# Editing a minibinder against eukaryotic translation elongation factor 1 epsilon-1

Target sequence: MMALRELSSLEKSLGLKNPNKYCTQGDKKVPVLHSNNGPSLVGLVTIATHLVQEAKRPELLGGSAEHKALVQQWLEYRLTKVDGCHKDDIKTILKDLNSYLEDKVYLAGNQFTLADTLMYYGIHHIIVDLAIQEKEKHMNVTRWFDHVQHYTGVRHHLPPVVVLRNRVYTSGHH

Starting binder sequence: MYEGLPAEELEALLEEELDRGGDPEIVRELAAAAMFKLRKEYGEARYLKKAVRLYEFFQAKAAQ

Modelled complex:
């Protein structure tokens, strides 16, 4: 549903100059990118990975075998746990992400990757609706989200979310 | 379904499914239940090894 807008935002984040035309298929409106030279690309992660390759930004998919595995794991998590979640699953998702991010700046390794972009897009609707107390309860997710939303070129069409960090992030800063 | 099982049992089920080249959807469900528990209970190295194994599994399935 919002996948086409998300893919457009990703194209802009990657600096791609020739916007693609996407369509959707099925009841879940899965994005499809048609190709003149082969089978169509079906699905958000498949298309997004293709766009990263087209932009010649392979570092966003990971460097070492281990780094690539972590990136892919988070892309699969977005599709399986986040995109299919019910309201009852949101607490578990936030708890798991918060625990994972305790000692991490990025989802996969020590570098910004496609995993950060797509997870940010995928959970924006959750974070925007969180009460301040819930944001404080999940400080690691909140810190990561705030970092990613201010990462150059990522946010695009999404409204910024006011995220209160711990007491170090106070009003009057700067 | 798998969310209530202990980490060791989830790991064993996951490895059995990986060993037999099983159903990617079952592997995804097991991994979703297991991977955070594995990291929390057994540490980063065990988690990373499993992540690499999952990556190789899905790459092999995509080539079929």
């Amino acid at each position: 549903m919002m996948a086409l807008r998300e893919l457009s935002s990703l194209e802009k984040s990657l600096g791609l100059k020739n916007p693609n035309k996407y369509c959707t298929q099925g009841d879940k409106k899965v994005p499809v990118l048609h190709s003149n030279n082969g089978p169509s690309l079906v699905g958000l992660v498949t298309i997004a990975t293709h766009l990263v390759q087209e932009a010649k930004r392979p570092e966003l998919l990971g460097g070492s075998a281990e780094h690539k595995a972590l990136v892919q794991q988070w892309l699969e998590y977005r599709l399986t746990k986040v995109d299919g979640c019910h309201k009852d699953d949101i607490k578990t998702i936030l708890k798991d992400l918060n625990s994972y991010l305790e000692d991490k700046v990025y989802l996969a390794g020590n570098q910004f990757t496609l995993a950060d972009t797509l997870m940010y897009y995928g959970i924006h609707h959750i974070i925007v609706d969180l009460a301040i107390q819930e944001k404080e309860k999940h400080m690691n997710v909140t810190r990561w989200f705030d970092h990613v939303q201010h990462y150059t070129g990522v946010r695009h069409h999404l409204p910024p979310v006011v995220v209160l960090r711990n007491r170090v992030y106070t009003s009057g800063h700067h | 379904m798998y969310e209530g099982l202990p980490a060791e049992e989830l790991e064993a089920l996951l490895e059995e499914e990986l060993d037999r080249g099983g159903d990617p959807e079952i592997v995804r469900e097991l991994a979703a239940a297991a991977m955070f528990k594995l990291r929390k209970e057994y540490g980063e190295a065990r988690y990373l090894k499993k992540a690499v194994r999952l990556y190789e599994f899905f790459q092999a399935k995509a080539a079929q």

Every structure and binding effect described here is a computed prediction, not a measurement.

## Round 1: A51→P and Y55→F

The template, meaning the best design so far, is initially the starting binder. In its third helix, A51 grazes target A69, and Y55 rests against target A69 and Q72. How do proline and phenylalanine fare?

Prediction: Computed binding goes down, and the binder cannot be placed reliably. Proline may disrupt the helix, although the loss of tyrosine's hydroxyl could also matter.

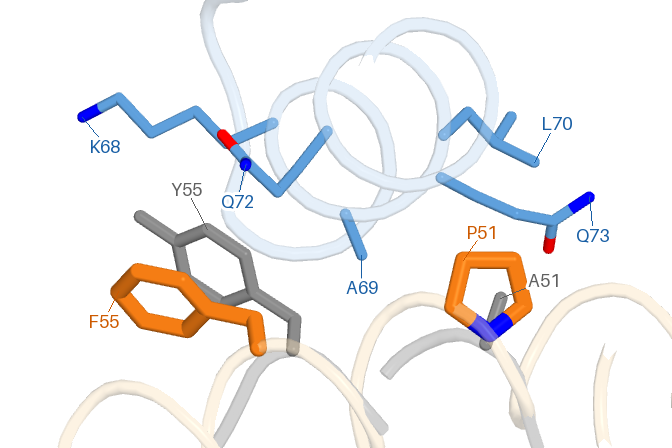
A51→P and Y55→F, overlaid on the template's pose near target A69 and Q72, with old side chains gray, new ones orange and target residues blue. Throughout, dashed lines are the polar contacts of just the one model drawn; the text goes by what most predictions agree on, which may be fewer bonds.

## Round 2: R28→L

Binder R28, in helix 2, forms a salt bridge with target E76 and leans on T80. What does leucine do here?

Prediction: The edit is predicted to be deleterious, leaving the pose uncertain. Leucine offers the acidic E76 neither a charge nor a hydrogen bond, which probably explains the loss.

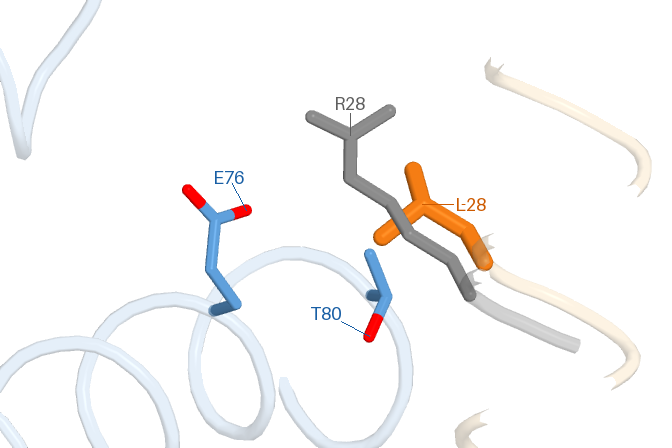
R28→L beside target E76 and T80.

## Round 3: E44→V and A51→N

In binder helix 3, E44 brushes target K104 and A51 brushes target A69. What follows from valine and asparagine?

Prediction: The variant ranks lower, with no dependable bound arrangement. Both replacements favor helices less than the originals do, so either might unsettle helix 3.

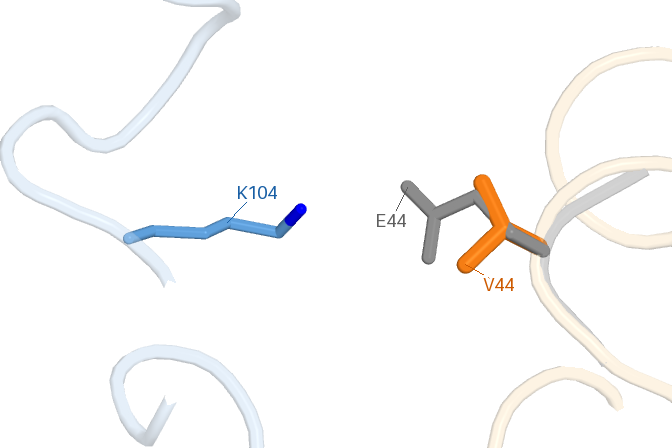
E44→V, overlaid on the template's pose near target K104.

## Round 4: E3→R and R28→Q

Binder E3, in the opening loop, makes a salt bridge with target K81. Binder R28 makes one with target E76 and touches T80. How does replacing both affect the design?

Prediction: The pair is predicted to be neutral, and the template stays. R3 only skims target T92, while Q28 hydrogen-bonds to E76 and still meets T80. Given the leucine result, a polar partner for E76 may be enough, though the two edits could offset each other.

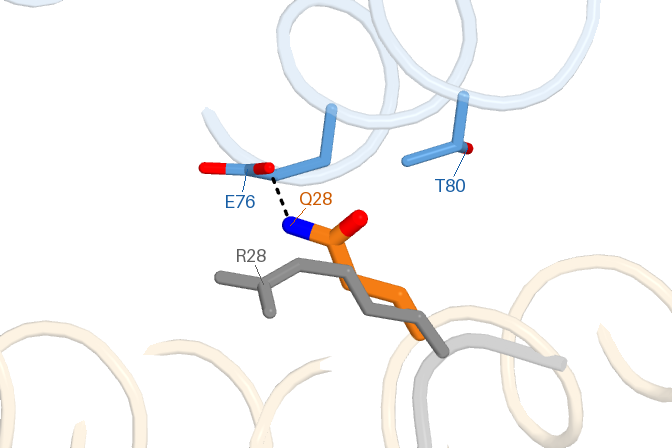
R28→Q beside target E76 and T80.

## Round 5: A34→G

Binder A34 lies in helix 2 and has no lasting contact with the target. Does removing its methyl group matter?

Prediction: Predicted binding is stronger, and this variant becomes the template. G34 makes no lasting contact either, so the interface offers no explanation. Glycine usually destabilizes helices, but here it might permit a subtle adjustment in packing.

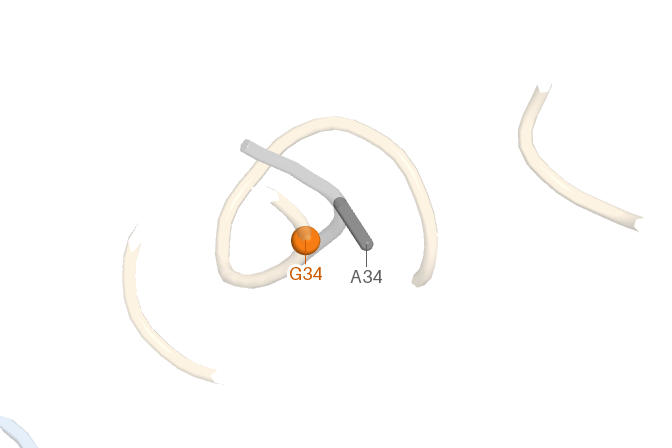
A34→G, with no target residue near enough to draw.

## Round 6: M35→L and L48→W

M35, in binder helix 2, nestles against target Q73, W74 and Y77. L48, in helix 3, lies against target E66 and L70. What happens with leucine and tryptophan?

Prediction: Computed binding drops sharply, and no trustworthy pose emerges. Branched leucine may fit less well than flexible methionine, or tryptophan may be too bulky. The pair does not separate these possibilities.

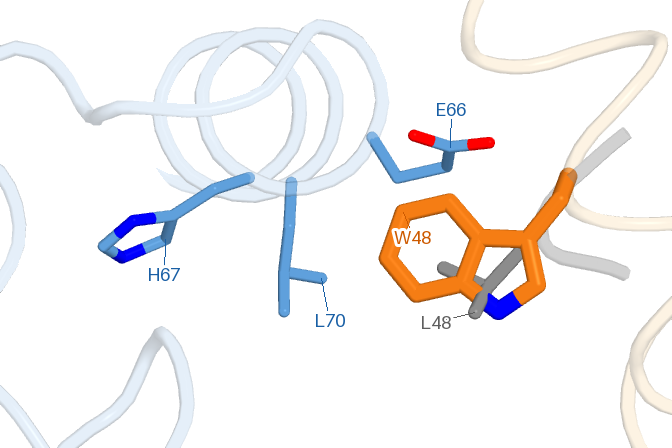
L48→W near target E66, H67 and L70.

## Round 7: Y47→K and L54→I

In binder helix 3, Y47 touches and hydrogen-bonds to target Q73, whereas L54 has no persistent target contact. How do lysine and isoleucine compare?

Prediction: This design ranks far lower, and its placement is unresolved. Lysine may bring an unwelcome charge near target L70, or isoleucine's branching next to the backbone may strain the helix.

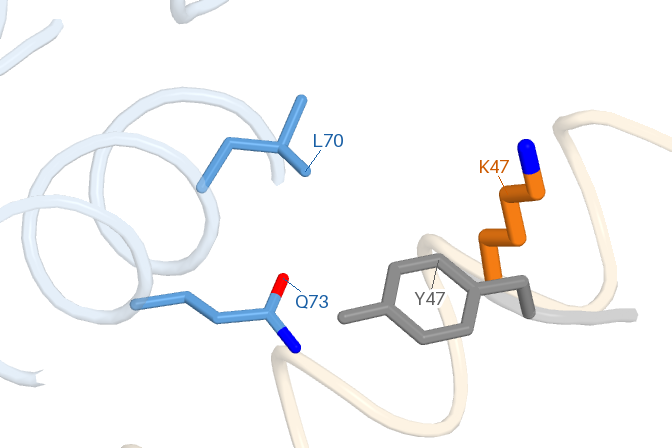
Y47→K near target L70 and Q73.

## Round 8: L54→F

Binder L54 still makes no steady contact with the target. What is the effect of an aromatic ring at this position?

Prediction: Predicted binding is weaker. F54 presses against target Q72, Q73 and E76, and binder R28 adds packing against E76. The added contact brings no benefit, perhaps because a large nonpolar ring crowds these polar side chains or screens them from water.

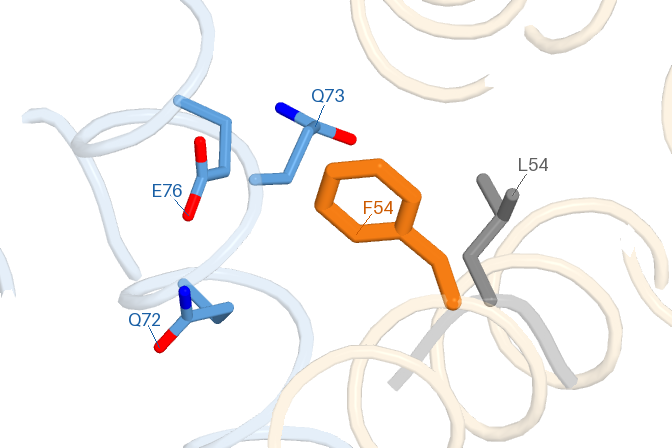
L54→F beside target Q72, Q73 and E76.

## Round 9: F36→S and V52→W

F36, in binder helix 2, sits against target W74, Y77, D96 and Y100. V52, in helix 3, touches target E66. What comes of shrinking one and enlarging the other?

Prediction: The combination is predicted to be strongly deleterious, with no credible docking. Serine cannot fill the ring's place among the aromatics, and tryptophan may collide with the target helix. Either could be responsible.

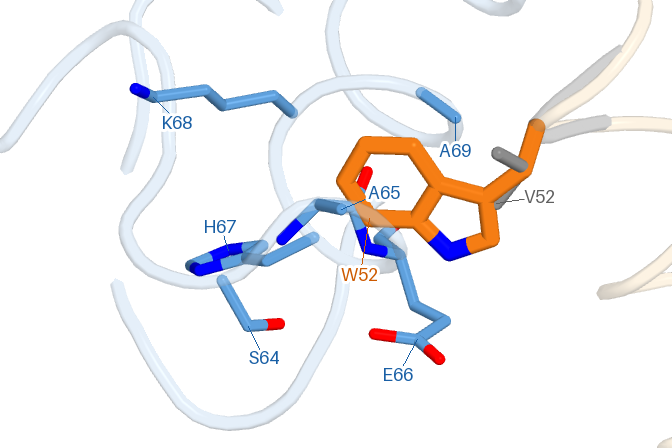
V52→W, overlaid on the template's pose near target A65, E66 and A69.

## Round 10: A31→S and A33→N

Neither A31 nor A33, both in binder helix 2, keeps up a contact with the target. What do small polar side chains do here?

Prediction: Computed binding goes up, and both edits enter the template. S31 hydrogen-bonds to target Q73, and N33 to target K81. Binder A32 gains packing on target T80, and binder A51 on target A69. Meanwhile, binder Y47 loses its packing on Q73, and binder E3 approaches the like-charged target D89. The new hydrogen bonds plausibly help, but neither edit is tested alone.

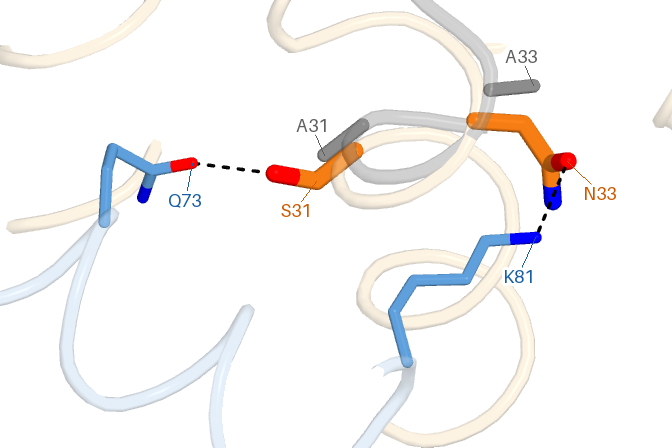
A31→S and A33→N with target Q73 and K81.

## Round 11: M35→I and V52→M

Binder M35 contacts target Q73, W74 and Y77, and binder V52 contacts target E66. How do these exchanges among hydrophobic residues turn out?

Prediction: Predicted binding is much weaker, and the complex has no reliable geometry. As in rounds 6 and 9, position 35 acquires a branch or position 52 grows. Shape seems to matter beyond hydrophobicity, though neither position is isolated.

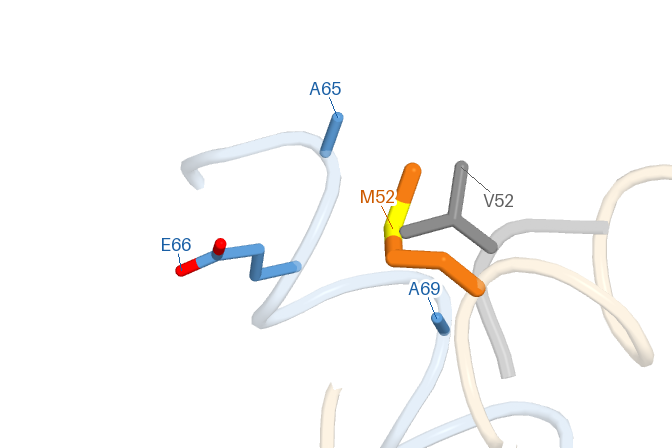
V52→M near target A65, E66 and A69.

## Round 12: E44→Q and L48→M

Binder E44 lightly touches target Y100 and K104, while binder L48 rests on target E66 and L70. What do two conservative edits bring?

Prediction: The variant ranks lower. M48 keeps leucine's partners, but Q44 has no steady contact. Binder A51 gains packing on target Q73, and binder E3 leaves target D89. However, binder S31 loses its bond to Q73, binder A32 loses its packing on target K81, and binder R39 nears the like-charged target K104. Removing E44's negative charge may leave that repulsion less well offset.

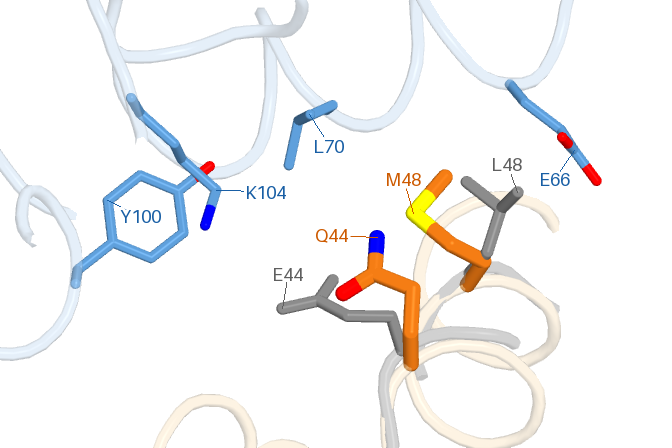
E44→Q and L48→M with target E66, L70, Y100 and K104.

## Round 13: M1→S and L54→A

M1, at the start of the binder's loop, has no stable target contact. In the current template, binder L54 leans on target Q73. How do smaller residues fare?

Prediction: The pair is predicted to be beneficial and is carried forward. S1 has no stable contact, and A54 just grazes Q73. Binder R28 gains packing on target E76 and binder A51 on Q73, while binder S31 loses its hydrogen bond. Less bulk at 54 may let the helix settle, consistent with the phenylalanine result, but S1 could contribute too.

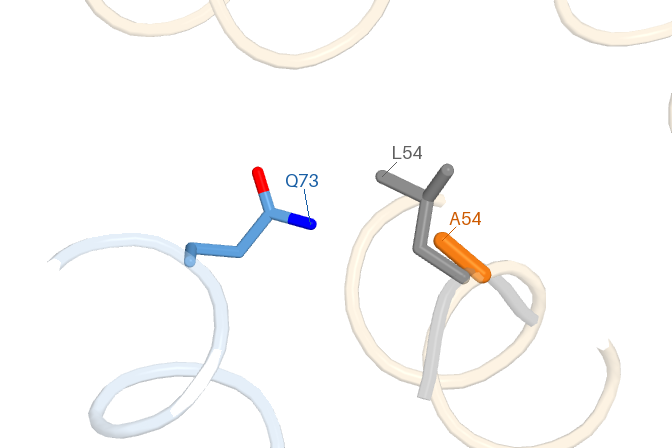
L54→A beside target Q73.

## Round 14: Y47→A

Binder Y47 hydrogen-bonds to target Q73. What happens when it is cut back to alanine?

Prediction: Computed binding is about the same, so the template is retained. A47 makes no lasting contact, and binder A51 loses its packing on Q73, but binder S31 regains its bond to Q73, possibly compensating. Tyrosine appears dispensable here, suggesting that round 7 reflects the incoming lysine or isoleucine more than the missing ring.

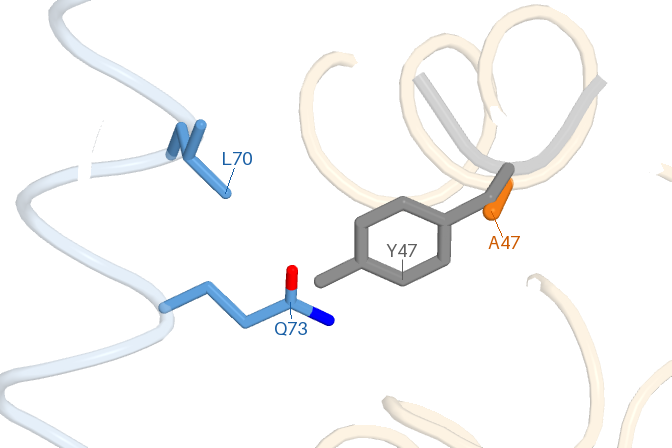
Y47→A near target L70 and Q73.

## Round 15: I26→V and K50→L

Binder I26, in helix 2, and K50, in helix 3, have no sustained target contacts. What do valine and leucine change?

Prediction: The design ranks about level with the template and is not adopted. Neither new residue engages the target, which probably explains the tolerance.

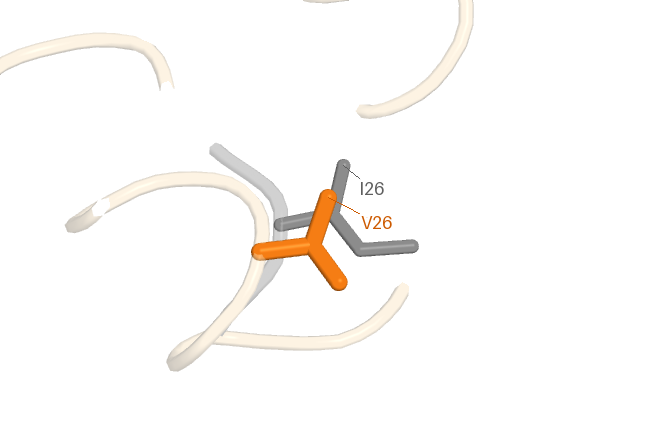
I26→V, with no target residue close enough to show.

## Round 16: L30→I and A45→E

Binder L30, in helix 2, and A45, in helix 3, also lack steady target contacts. How does the design respond to isoleucine and glutamate?

Prediction: The edits are predicted to be neutral and are not kept. The new branching and charge likely matter little because neither side chain finds a target partner.

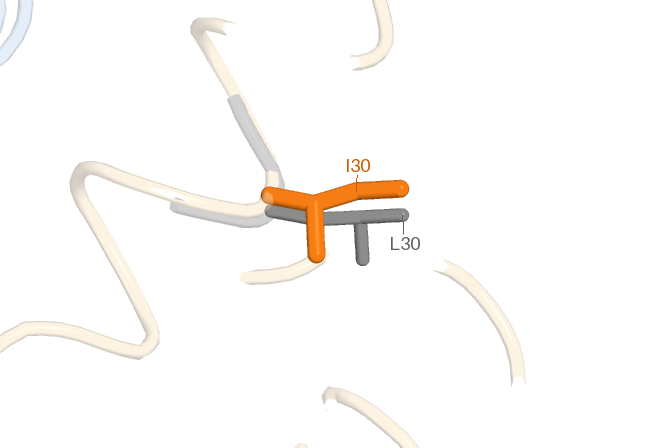
L30→I, with no target residue within drawing range.

## Round 17: F36→D

Binder F36 lies against target W74, Y77, D96 and Y100. What does aspartate do in its place?

Prediction: Computed binding falls steeply, and the pose becomes unreliable. Aspartate gives up the aromatic packing and would put a negative charge near D96. This single edit supports a central role for the ring, as the serine variant in round 9 suggests.

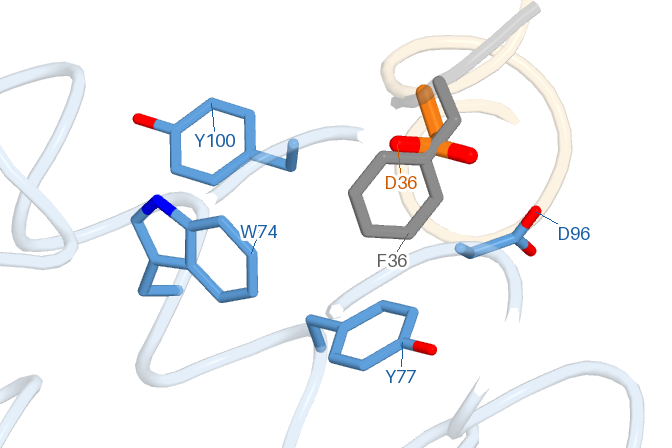
F36→D, overlaid on the template's pose among target W74, Y77, D96 and Y100.

## What this target wants from a binder

The best design is the template from round 13, carrying M1→S, A31→S, A33→N, A34→G and L54→A. It ranks far higher than the start, and its interface is predicted with confidence.

Final binder sequence: SYEGLPAEELEALLEEELDRGGDPEIVRELSANGMFKLRKEYGEARYLKKAVRAYEFFQAKAAQ

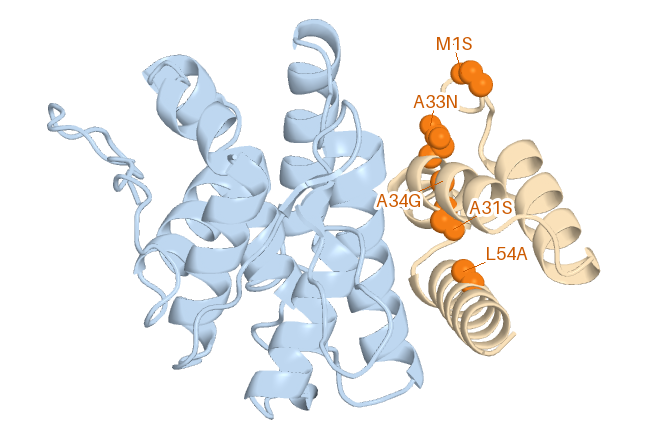
The final complex, with the target pale blue, the binder pale orange and side chains that differ from the start as orange spheres.

On binder helix 2, the predictions favor an aromatic F36 against target W74, Y77 and Y100, with flexible M35 beside it on target Q73, W74 and Y77. Position 28 appears to need a polar partner for target E76, either arginine or possibly glutamine. Small polar residues at 31 and 33 are favored as a pair, though only N33's bond to target K81 persists in the final design. G34 helps for reasons the contacts do not reveal.

On binder helix 3, the predictions favor modest hydrophobic side chains: L48 against target E66 and L70, V52 against target E66 and A69, and alanines at 51 and 54 near target Q73. Binder Y55 covers target K68, A69 and Q72, while Y47 seems optional.

The predictions argue against aspartate at 36, leucine at 28 and phenylalanine at 54. With less certainty, since the evidence comes from paired edits, they also disfavor branching at 35, larger residues at 48 or 52, lysine at 47, poor helix formers at 51 and loss of the negative charge at 44.